The target was V-type ATP synthase subunit F: MDMYKKIGVVGDKDSVLAFKALGIDVFPVVEDEEARKTIDKLAMTGYAVIFVTEHVAKNIEETIERYTRQVLPAVILIPSNQGTLNIGKQRISDNVEKAVGVNIL

The starting nanobody, numbered sequentially along its chain, was: DVQLVESGGGLVQAGGSLRLSCAASGFTFSDDYMYWGRQAPGKGREWVSGINWNGDVTAYASSVKGRFTISRDNAKNTLYLQMNNLKPEDTALYYCARITDYFRGNAYWGQGTQVTVSS

All structures and binding outcomes were computed predictions, not measurements.

The first design changed the binder by Tyr33→Asn/Asn106→Trp. Tyr33 in CDR1 had hydrogen-bonded to target Asp40 and Tyr67 and lain against Ala43 and Met44, while Asn106 in CDR3 had no lasting contact. Predicted affinity increased greatly, and this became the baseline. Asn33 kept the Tyr67 bond and Met44 contact, and Trp106 remained unengaged. A smaller residue may fit better at position 33, although neither change was tested alone.

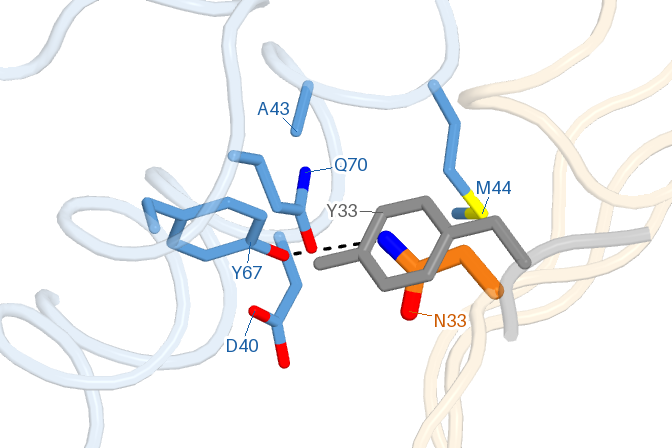
Tyr33→Asn near target Asp40, Met44 and Tyr67, with the old side chain gray, the new one orange and target residues blue. Here and below, any dashes link polar atoms that lie close in one sampled model; a bond that most other predictions lack is treated as absent in the text.

Val57→Ile/Ala59→Gly altered CDR2, where Val57 rested against target Lys37, Lys41 and Met44, and Ala59 against Lys41. The pair was expected to hurt severely. The complex could not be modelled reliably; isoleucine may have crowded the target helix, or glycine loosened the binder's backbone.

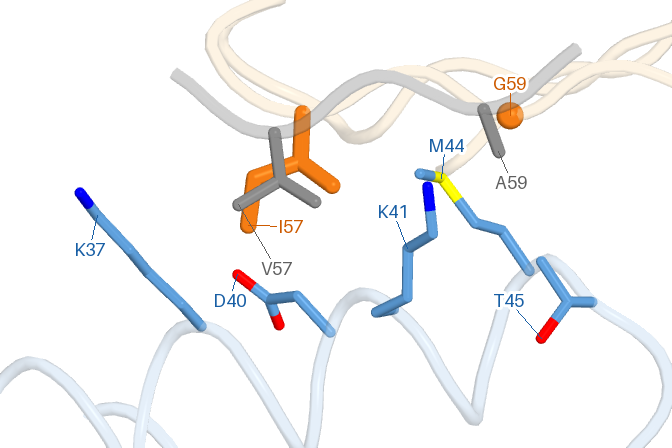
Val57→Ile/Ala59→Gly near target Lys37, Lys41 and Met44.

Val57→Asp/Ile99→Val replaced the same valine and a CDR3 residue, both touching target Met44. Predicted affinity decreased sharply, and no dependable pose emerged. Burying a carboxylate against methionine and near target Asp40 was plausibly costly.

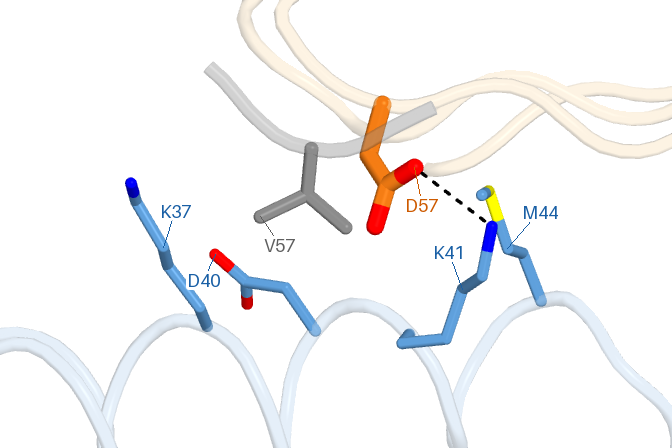
Val57→Asp near target Lys37, Asp40, Lys41 and Met44.

Asn33→Val/Asp56→Tyr removed a hydrogen-bond partner of target Tyr67 and a CDR2 salt bridge to target Arg36. A large decrease in predicted affinity followed. The binder's placement was uncertain, but neither new side chain could have reproduced the interaction it replaced.

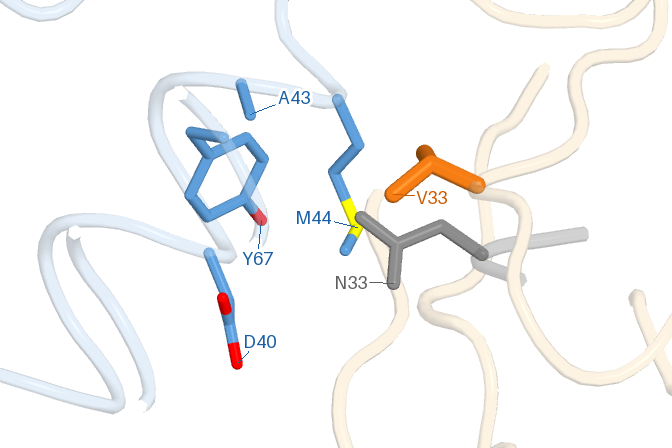
Asn33→Val near target Asp40, Met44 and Tyr67.

In Ala59→Ser/Phe103→Gln, the alanine had touched target Lys41, and the CDR3 phenylalanine target Tyr4 and Leu72. Predicted affinity decreased. The binder shifted, Ser59 only grazed the target and Gln103 made no steady contact, suggesting that polar groups substituted poorly for nonpolar packing.

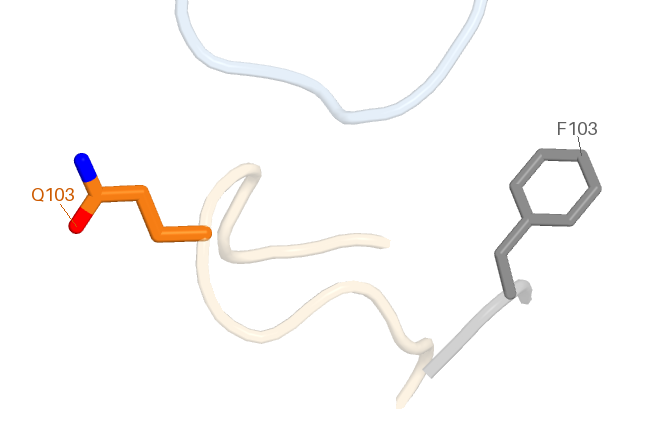
Phe103→Gln, with the old binder laid onto the new pose and no target residue close enough to draw.

Ile99→Arg/Phe103→Leu changed that phenylalanine together with the isoleucine beside target Met44. Predicted affinity was essentially unchanged, and the baseline was retained. Leu103 lost touch with the target, but Arg99 hydrogen-bonded to and lay against target Tyr4, perhaps compensating.

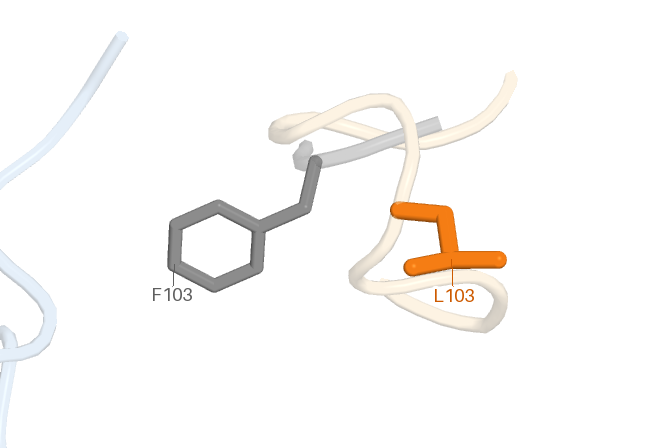
Phe103→Leu, with the old binder laid onto the new pose and no target residue within drawing range.

Asp56→Leu/Val57→Ile changed the binder's salt-bridging aspartate and the neighboring valine, both in contact with target Lys37. These changes were expected to hurt greatly. With no trustworthy pose, lost charge pairing and extra bulk at position 57 both remained possible causes.

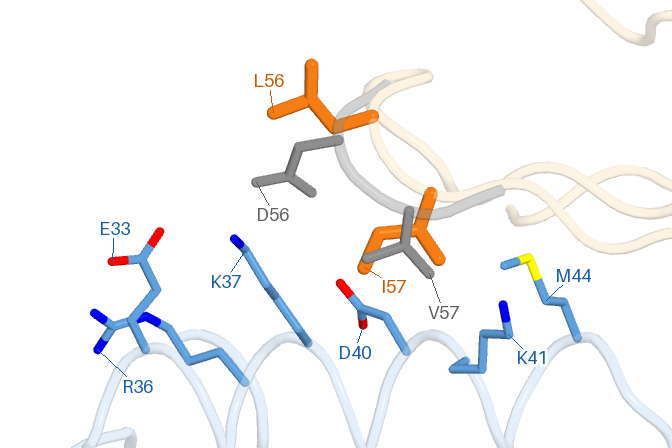
Asp56→Leu/Val57→Ile near target Arg36, Lys37, Lys41 and Met44.

Before Asp31→Thr/Ile51→Trp, the backbone of CDR1 Asp31 bonded to target Arg66, and CDR2 Ile51 skimmed target Met44. Predicted affinity decreased steeply. Thr31 lost the bond, and Trp51 still hardly reached Met44, although binder Trp47 gained contact there. The bulky new ring may have disturbed CDR2 itself.

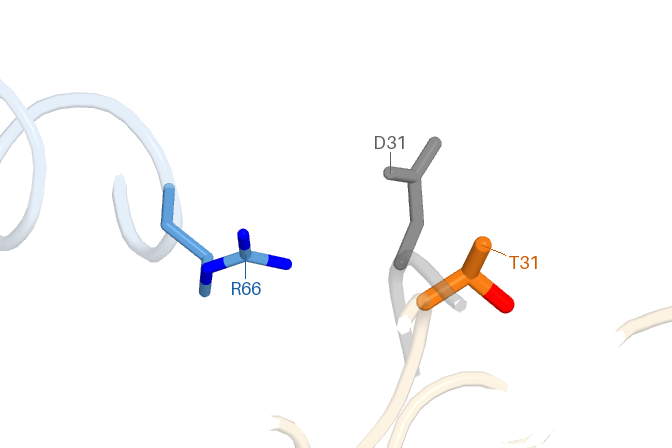
Asp31→Thr beside target Arg66.

Asp56→Glu/Thr100→Leu lengthened the acid paired with target Arg36 and replaced a CDR3 threonine touching target Gln70. The design had lower predicted affinity. Glu56 lost the salt bridge yet stayed near the like charge of target Glu33, and Leu100 made only glancing contacts. Side-chain length, as well as charge, seemed to matter at position 56.

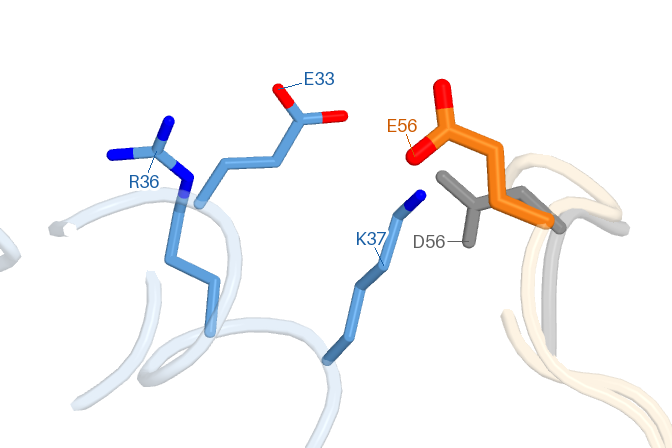
Asp56→Glu near target Glu33, Arg36 and Lys37.

Asn52→Arg/Asp56→Trp replaced the CDR2 side chains bonded to target Asp40 and Arg36, respectively. This was expected to hurt badly, and the binder could not be placed with confidence. Although arginine can pair with aspartate, both replacements were probably too large for this close polar fit.

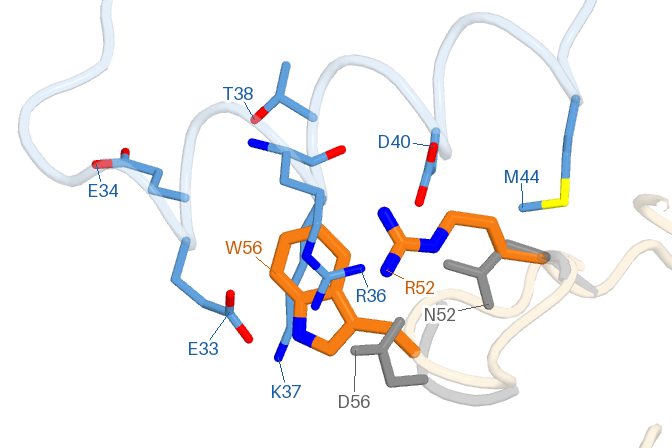
Asn52→Arg/Asp56→Trp laid onto the earlier pose, near target Arg36, Lys37 and Asp40.

Asn33→Tyr/Trp53→Tyr restored the starting residue beside target Met44 and Tyr67 and shrank the CDR2 ring lying on target Arg66. Predicted affinity decreased greatly. Tyr33 regained its bond to target Asp40 and Tyr53 still met Arg66, but the pose moved and binder Asp31 lost its backbone bond. This again suggested that bulk at position 33 could outweigh an added hydrogen bond.

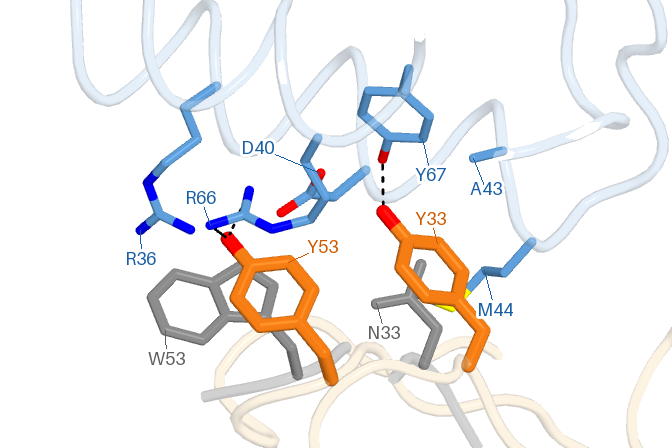
Asn33→Tyr/Trp53→Tyr near target Asp40, Met44, Arg66 and Tyr67.

Asp32→Tyr/Thr100→Gly replaced an unengaged CDR1 aspartate and the threonine against target Gln70. Predicted affinity increased, making this the baseline. In a shifted pose, Tyr32 hydrogen-bonded to target Arg69 and covered Gln70, while Gly100 bonded backbone to backbone with target Val71. Binder Ile99 and Tyr35 reached target Ile104 and Leu105, respectively, as binder Phe103 disengaged. Glycine may have let the backbones approach while tyrosine took over the threonine's contact.

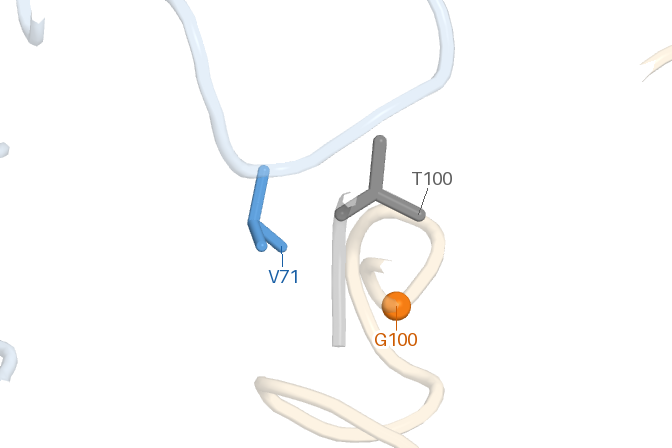
Thr100→Gly beside target Val71, with the old binder laid onto the new pose.

Tyr102→Pro/Gly105→Met altered CDR3, where Tyr102 shared a backbone bond with target Arg69 and touched Lys98, and Gly105 grazed target Val71. Predicted affinity held about level, so the baseline stood. Pro102, lacking an amide hydrogen, lost the bond but lay against target Arg69, Gln70 and Val71, possibly an even trade. Met105 remained peripheral.

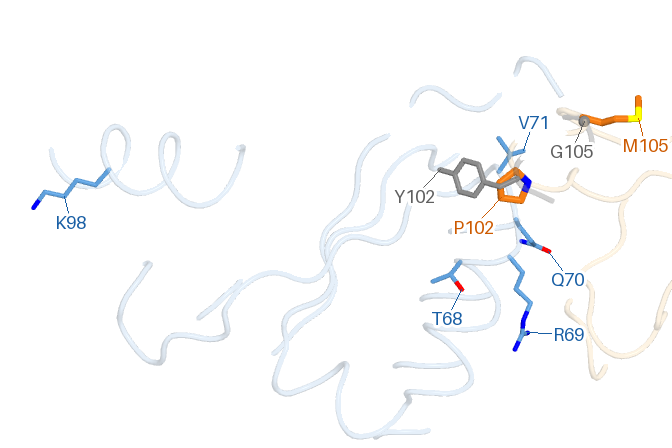
Tyr102→Pro/Gly105→Met near target Arg69, Gln70, Val71 and Lys98.

Gly50→Phe/Ala59→Phe enlarged two CDR2 residues, the first brushing target Met44 and the second touching target Lys41. Predicted affinity fell far below the baseline. No reliable complex was obtained, plausibly because the rings lacked room against the target helix.

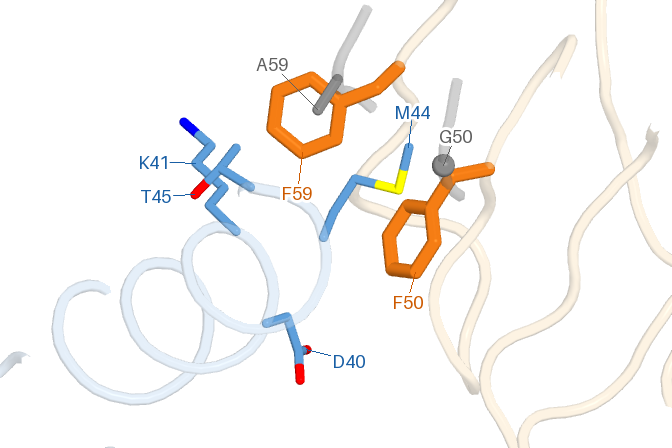
Gly50→Phe/Ala59→Phe near target Lys41, Met44 and Thr45.

Thr58→Gln/Gly100→Tyr changed CDR2 and CDR3 residues whose backbones bonded to target Lys41 and Val71, respectively. The combination was expected to hurt. Gln58 kept its bond, whereas Tyr100 lost its own and met target Met1 in a shifted pose, pointing to position 100 as the likelier cause.

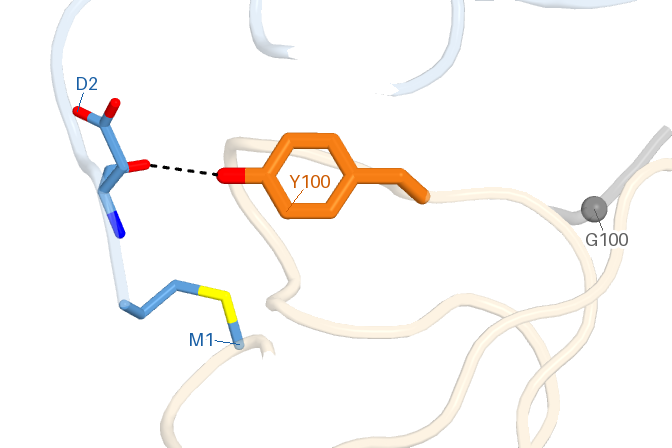
Gly100→Tyr near target Met1 and Asp2, with the old binder laid onto the new pose.

Asn33→Met/Asp101→Trp replaced the asparagine bonded to target Tyr67 and a CDR3 aspartate skimming target Arg69 to Val71. Predicted affinity decreased sharply. Met33 packed broadly without the hydrogen bond, and Trp101 reached target Leu72. The binder moved, and CDR1 lost contacts with target Arg66, Gln70 and Leu105, which the added hydrophobic bulk apparently could not offset.

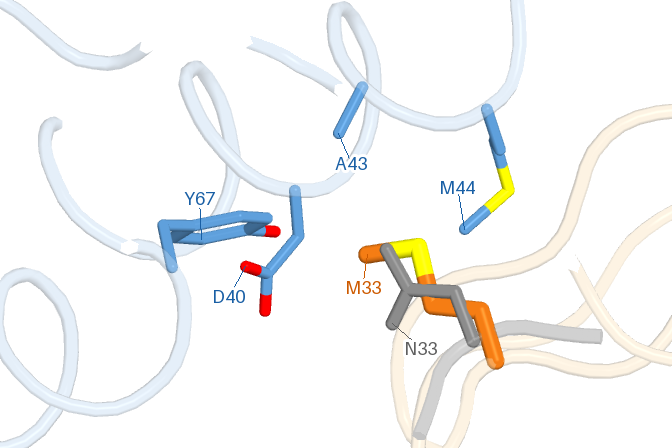
Asn33→Met near target Asp40, Ala43, Met44 and Tyr67.

Ile99→Ala/Trp106→Leu trimmed two CDR3 side chains. In this baseline, Ile99 touched target Leu72 and Ile104, and Trp106 touched target Val71, Val102 and Ile104. Predicted affinity decreased. The pose shifted, Ala99 only grazed target Gln70 and Leu106 disengaged, suggesting that this hydrophobic patch needed larger partners.

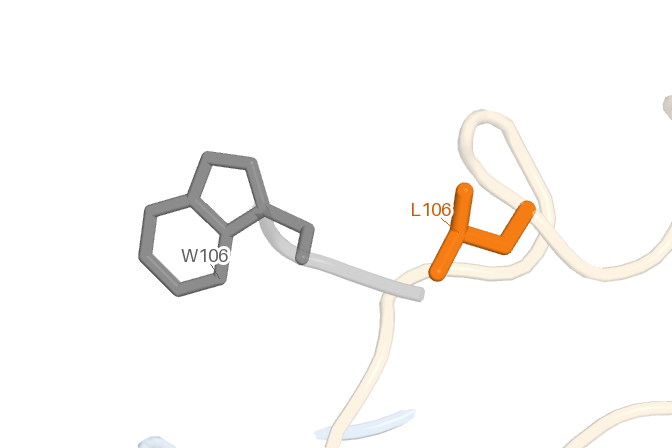
Trp106→Leu, with the old binder laid onto the new pose and no target residue near enough to show.

Tyr35→Phe/Tyr102→Lys replaced two tyrosines. Tyr35 in CDR1 had bonded to the backbone of target Ala43 and touched Met44 and Leu105, while Tyr102 lay on target Arg69 and Lys98. The changes were expected to help and entered the baseline. Phe35 kept only the Met44 contact. Lys102 retained the backbone bond with target Arg69, added a bond to the Thr68 backbone and lay along Arg69 to Val71. That closer fit may explain the gain, although neither change was isolated.

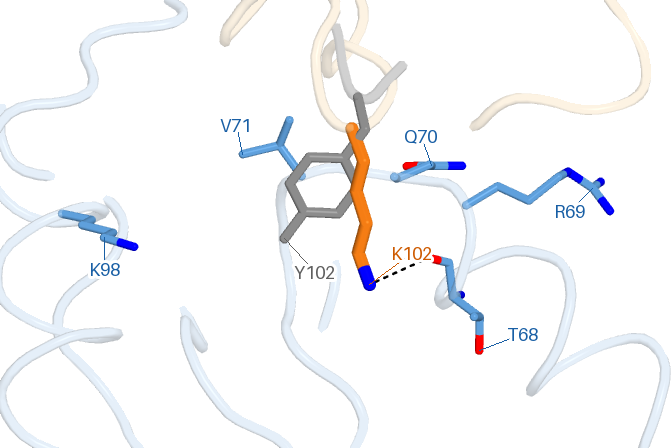
Tyr102→Lys near target Thr68, Arg69, Gln70 and Val71.

Gly50→Leu/Ile51→Gln changed two CDR2 residues that scarcely reached target Met44. Predicted affinity decreased greatly. Leu50 met target Met1 and Met44, but the pose shifted, separating binder Phe35 from Met44 and binder Asp31 from target Arg66. As with phenylalanine, a side chain at position 50 may have acted as a wedge.

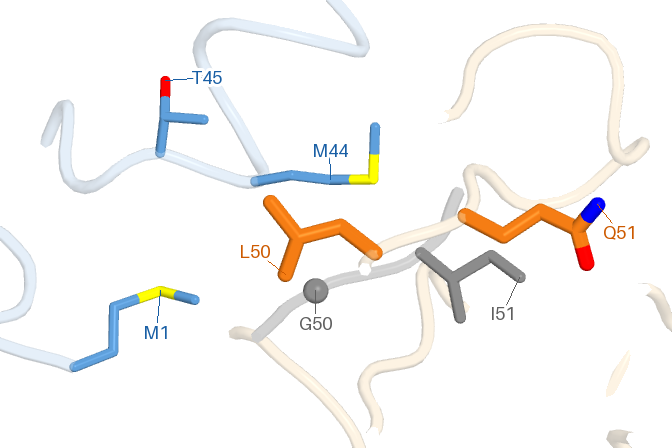
Gly50→Leu/Ile51→Gln near target Met1, Met44 and Thr45.

The best design overall carried Asp32→Tyr/Tyr33→Asn/Tyr35→Phe/Thr100→Gly/Tyr102→Lys/Asn106→Trp, with a confidently modelled interface and far higher predicted affinity than the start: DVQLVESGGGLVQAGGSLRLSCAASGFTFSDYNMFWGRQAPGKGREWVSGINWNGDVTAYASSVKGRFTISRDNAKNTLYLQMNNLKPEDTALYYCARIGDKFRGWAYWGQGTQVTVSS

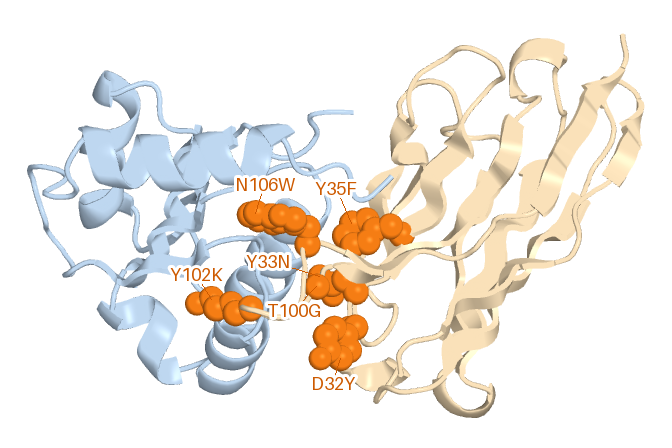
The final complex, with the target pale blue, the binder pale orange and side chains differing from the start as orange spheres.

Against the target helix from Arg36 to Met44, the predictions favored compact, closely matched binder residues. Asp56 paired with target Arg36, Asn52 with Asp40, and Asn33 with nearby Tyr67, while binder Phe35, Val57 and Ala59 supplied nonpolar contact with target Met44 or Lys41. Along target Arg66 to Val71, they favored backbone hydrogen bonds from binder Asp31, Gly100 and Lys102, flanked by aromatic Tyr32 and Trp53. Large hydrophobic side chains at binder positions 99 and 106 suited the patch formed by target Val71, Leu72, Val102 and Ile104. With the caveat that changes were always paired, the predictions disfavored added bulk at binder positions 33, 50, 52, 59 and 100, and every tested replacement of Ile51, Asp56 or Val57.